Q: The target is LptC from Imperialibacter, a periplasmic protein of the lipopolysaccharide export system. Its sequence, possibly a single domain, is: MSDMPLYEGPVMEIKDVVTLFSDSAKVRIRLEAPTQFEFENGDREFPDGVYIEFFEKDGTKSSTLRADRGEKNAKENLYKAEGNVVVISLLDGDELNTEELYWTPIKEEIFTDKFVTIRSEGEIHTGEGMTARQDFSSYSITKPTGTLTIDDPQ

The starting binder is a nanobody: EVQLVESGGGLVQPGGSLTLSCAASGSTSSIYLMAWYRQAPGKKRELVAGIYSDGSTQYMDSVKGRFTISRDNAKNSVYLQMNSLRAEDTAVYYCAAFVTDPRTRAIIKRYWGQGTLVTVSS

With each chain numbered sequentially rather than by an antibody scheme, how does the nanobody sit?

A: All the structures and outcomes here are computed, not measured. The nanobody's framework residues Y37, K44, R45 and L47 hold the target's L90 to D94 stretch, while Q39 and R45 reach target E121. In CDR3, F98 rests on target I88 and L90, A106 on target Y51 and R66, and R110 forms a salt bridge with target E95.

Q: What do the nanobody replacements L33Q, F98N and R110E do together?

A: They are predicted to be very harmful. Binder L33 grazes target L90, F98 covers target I88 and L90, and R110 pairs with target E95, but the mutant has no reliable placement. Losing nonpolar cover and setting one acid against another are both plausible causes.

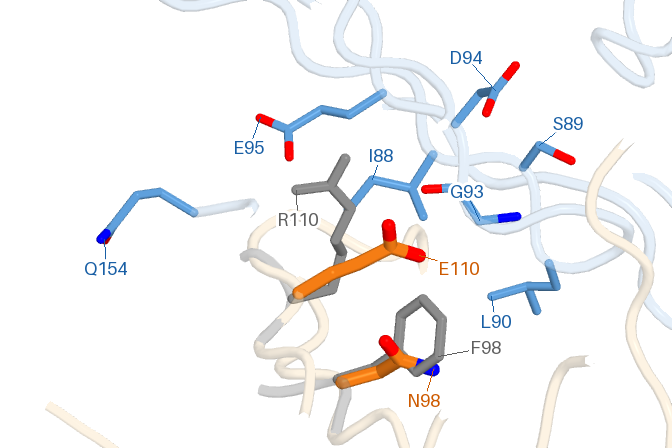
R110E and F98N overlaid on the earlier pose near target I88, L90 and E95, with old side chains gray, new ones orange and target residues blue. Dashes in these pictures mark polar contacts in a single prediction; the discussion ignores those that don't recur across predictions.

Q: What about A106W, I108V and R110S?

A: This mutant is predicted to be helpful and becomes the working design. Where alanine meets target Y51 and R66, tryptophan spreads over target P34, G49, V50 and Y51 and hydrogen-bonds to target E32. Binder V108 still touches target R66, and S110 trades the salt bridge for a hydrogen bond to target E95, also bonding to target R119. The broad ring may drive the gain, though no replacement is isolated.

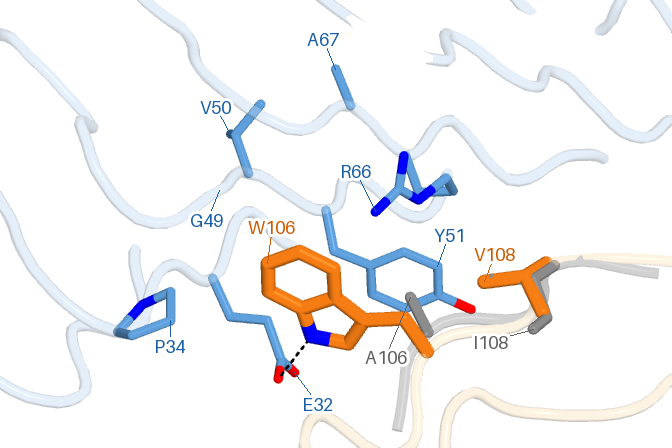
A106W and I108V beside target E32, P34, Y51 and R66.

Q: And F98L with T104H?

A: The pair is predicted to be very harmful. Leucine only brushes target I88 and L90, where phenylalanine lies snugly, and binder L33 loses its contact with target L90. Position 104 gains a contact with target P34, apparently too little to compensate.

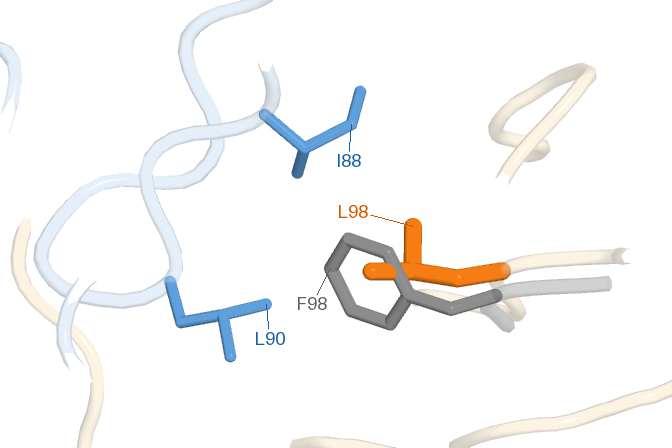
F98L beside target I88 and L90.

Q: How do Y52F and Q58E fare in CDR2?

A: They too are predicted to be very harmful. Binder Y52 only skims target K61 and L90, and Q58 skims target T60, yet the mutant cannot be placed with confidence. Such light contacts do not explain the loss.

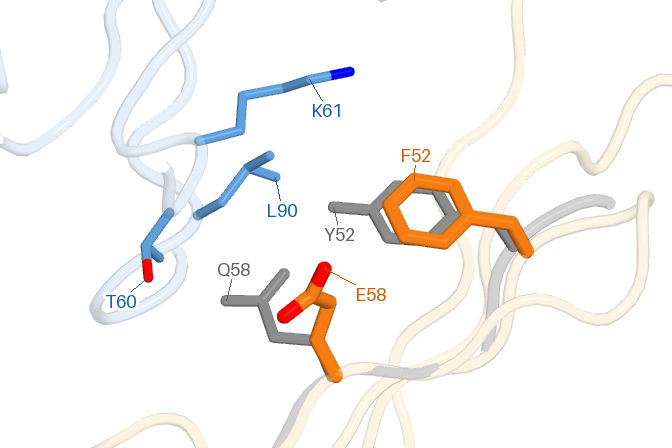
Y52F and Q58E overlaid on the earlier pose near target T60, K61 and L90.

Q: What comes of F98Y and R105K?

A: Together they are predicted to be helpful, and both are carried forward. Tyrosine keeps an aromatic ring on target I88 and L90, while position 105 has no lasting contact before or after. Binder L33 loses target L90, and S110 its bond to target R119, so the contacts leave the gain unexplained.

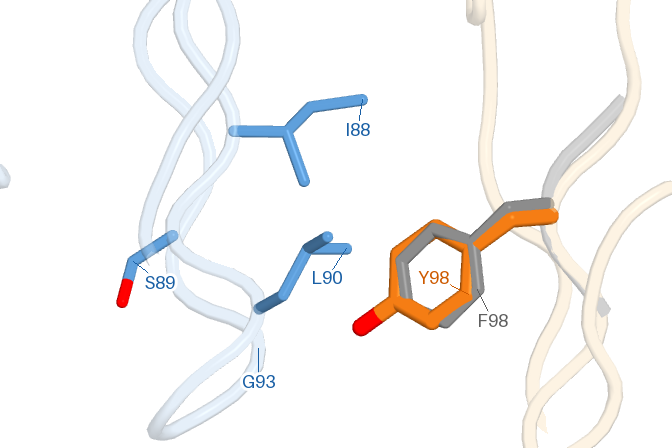
F98Y beside target I88, L90 and G93.

Q: And Q58N with W106I?

A: That combination is predicted to be harmful. Position 58 still just grazes target T60. Isoleucine touches target Y51 and R66, giving up tryptophan's wider coverage and bond to target E32, which probably matters. Binder V108 also loses target R66, and S110 its bond to target E95.

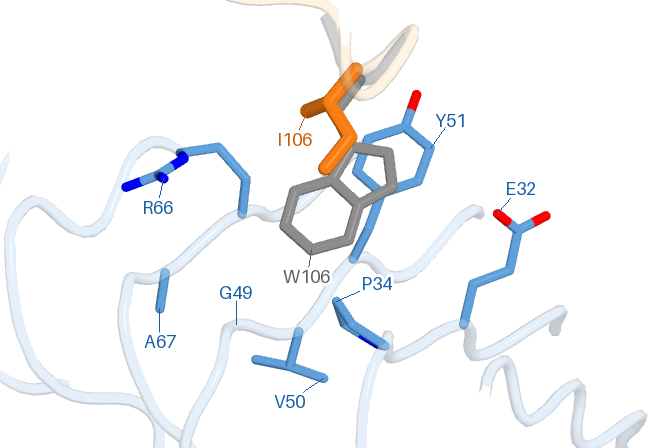
W106I beside target E32, P34, Y51 and R66.

Q: Suppose the replacements are Q58E, Y98F and W106T?

A: The set is predicted to be very harmful, leaving no dependable pose. Phenylalanine at 98 already suits target I88 and L90 in earlier designs, so suspicion falls more on removing tryptophan from the target's P34 and Y51 patch, or adding an acid near target T60.

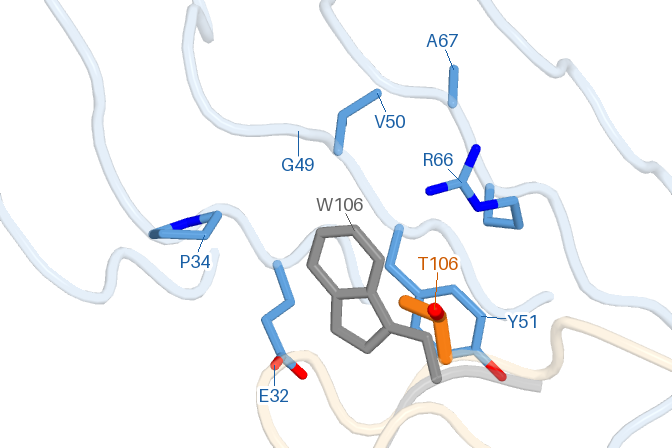
W106T overlaid on the earlier pose near target E32, P34 and Y51.

Q: What about Q58H, Y98V and I107D?

A: These are predicted to be very harmful, and the binding arrangement becomes uncertain. Valine may be too short to replace the ring on target I88 and L90. Binder I107 makes a backbone hydrogen bond with target Y51, and aspartate could unsettle that segment. The part played by position 58, near target T60, is unclear.

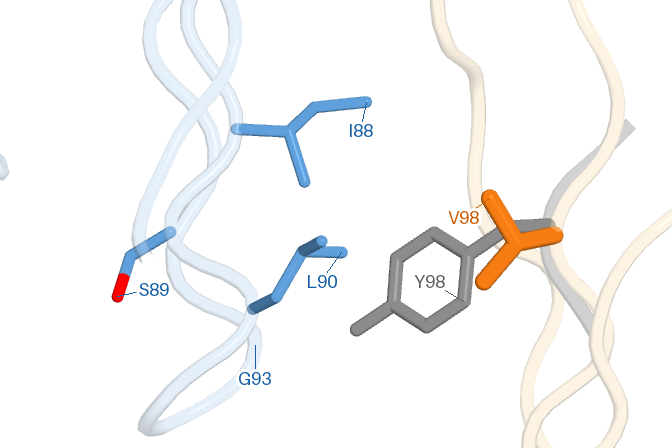
Y98V overlaid on the earlier pose near target I88 and L90.

Q: How does the design take L33I, W106S and S110K?

A: This mutant is predicted to be very harmful, with no trustworthy placement. Binder L33 has only a faint contact with target L90 to lose. Serine cannot span tryptophan's patch, and lysine may fit poorly where S110 bonds to target E95, despite its complementary charge.

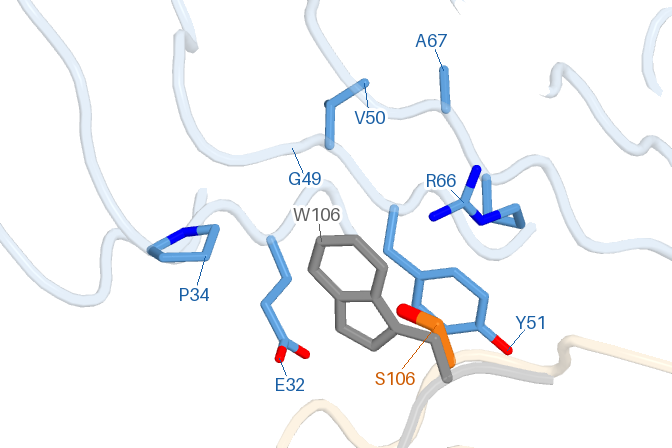
W106S overlaid on the earlier pose near target E32, P34 and Y51.

Q: And just Q58E with W106T?

A: Even this pair is predicted to be very harmful. No convincing pose emerges although binder Y98 is retained. Threonine probably cannot replace the large ring on target P34 and Y51, but every mutant containing Q58E fares badly, so either could be responsible.

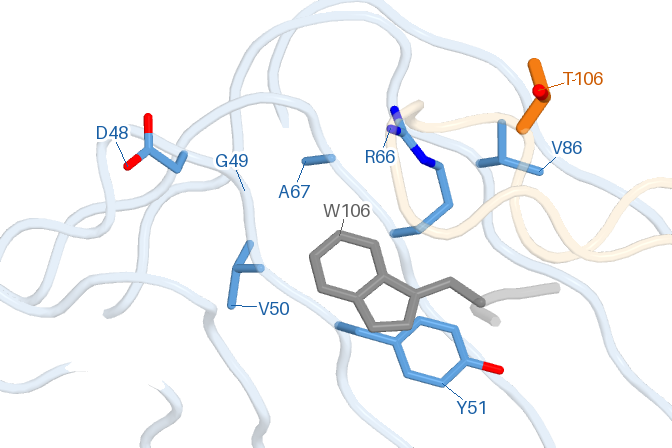
W106T overlaid on the earlier pose near target G49, Y51 and R66.

Q: What happens with Y52D and V108I?

A: The two are predicted to be helpful together and enter the working design. Position 52 makes no stable contact either way, and the restored isoleucine leans on target R66 as valine does. Binder W106 gains packing against target E32, while Y32 loses its hydrogen bond to target K61. CDR3 may settle better, but neither replacement can take sole credit.

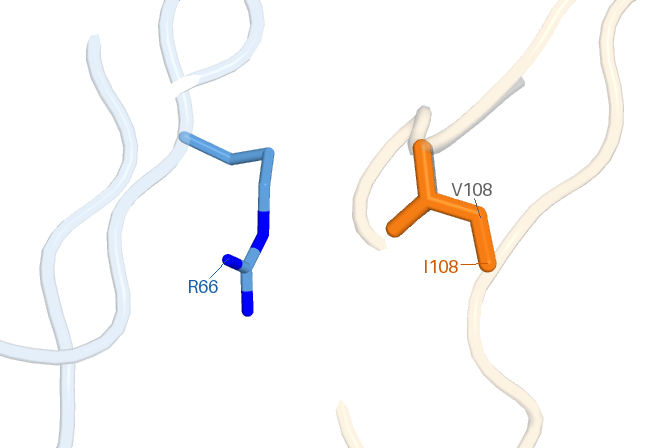
V108I beside target R66.

Q: And Q58H with K109Y?

A: They are predicted to be harmless, leaving the outcome essentially unchanged, and are not kept. Histidine sits more fully against target T60 than glutamine does. Tyrosine lies against target R119, removing a close pairing of positive charges. Both look attractive, yet no net benefit appears.

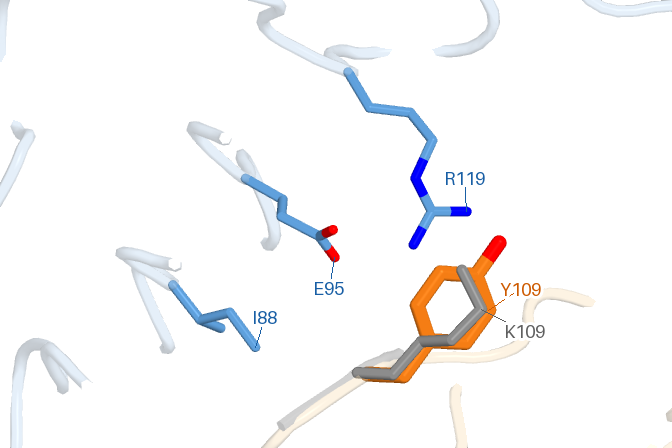
K109Y beside target I88, E95 and R119.

Q: What do Y98R and S110T do?

A: This pairing is predicted to be very harmful. Arginine keeps target L90 but loses target I88, and a charged group probably suits that nonpolar surface poorly. Threonine merely brushes target I88 and E95, lacking serine's hydrogen bond despite having a hydroxyl.

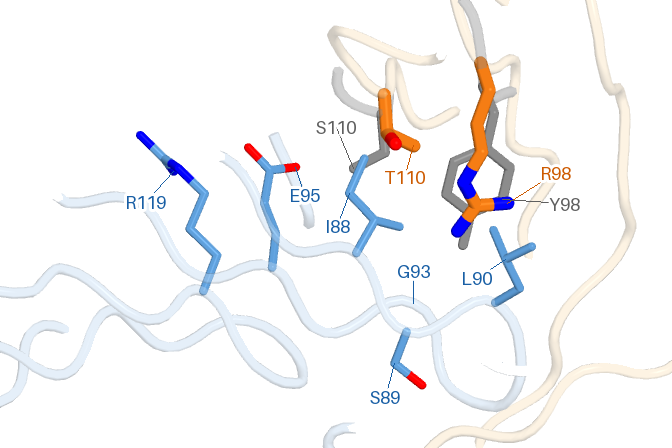
Y98R and S110T beside target I88, L90 and E95.

Q: How about Y98I and W106H?

A: Making both is predicted to be very harmful, and no pose is reliable. Isoleucine removes the flat ring from target I88 and L90, while histidine offers target P34 and Y51 less surface than tryptophan. Shape and size may count at both sites.

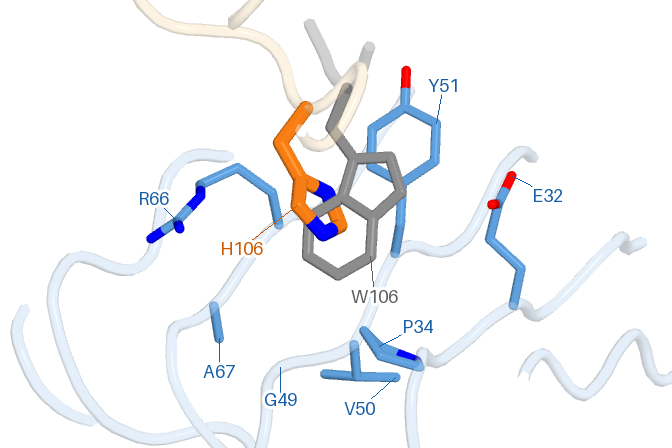
W106H overlaid on the earlier pose near target E32, P34 and Y51.

Q: And Y32E with S110V?

A: The mutant is predicted to be very harmful. Glutamate loses tyrosine's light touch on target K61, and valine has no hydroxyl to bond with target E95, only grazing it and its neighbours. The nanobody shifts, and its I108 leaves target R66. As with threonine, branching at 110 may fit badly, though neither case isolates it.

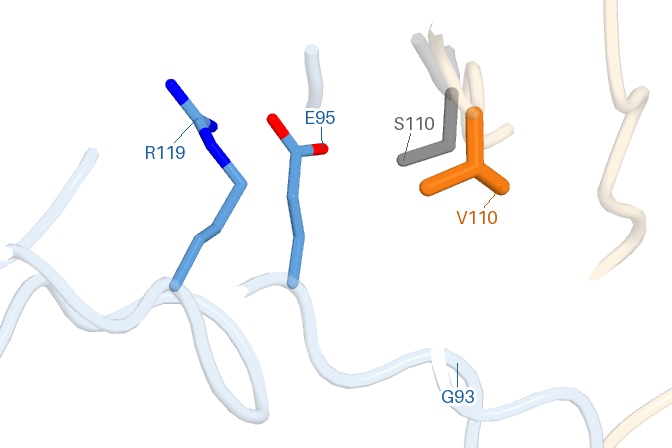
S110V beside target G93, E95 and R119.

Q: Which design comes out best overall?

A: The working design carrying Y52D, F98Y, R105K, A106W and R110S, with position 108 back at isoleucine. It has a confidently modelled interface and is predicted to bind far better than the start: EVQLVESGGGLVQPGGSLTLSCAASGSTSSIYLMAWYRQAPGKKRELVAGIDSDGSTQYMDSVKGRFTISRDNAKNSVYLQMNSLRAEDTAVYYCAAYVTDPRTKWIIKSYWGQGTLVTVSS

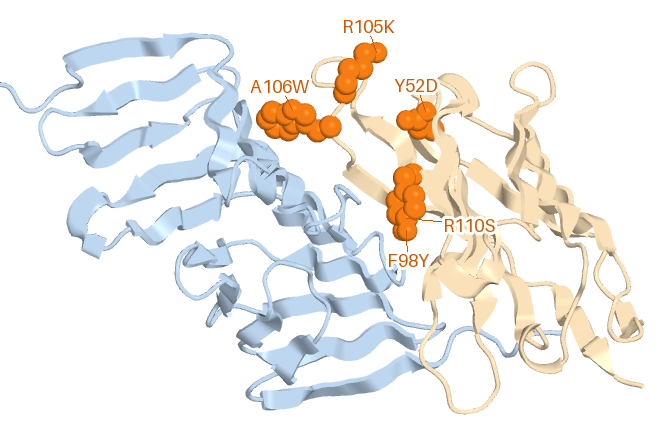
The whole final complex, target pale blue and binder pale orange, with side chains that differ from the start as orange spheres.

Q: So what does this target want from a binder?

A: The predictions favor an aromatic ring at binder position 98, tyrosine or phenylalanine, over target I88 and L90, and tryptophan at 106 across target E32, P34 and G49 to Y51. Alongside these, binder I107 bonds through the backbone to target Y51, I108 rests on target R66, and a small serine at 110 bonds to target E95.

Framework Y37, Q39, K44, R45, L47 and W112 hold the target's L90 to D94 stretch and E121, with the two basic side chains meeting target aspartates, though no mutant tests them.

The predictions disfavor mutants with a nonaromatic residue at 98, a smaller one at 106, glutamate at 58, aspartate at 107, or glutamate, lysine, threonine or valine at 110. Each warning is an inference from replacements made in combination.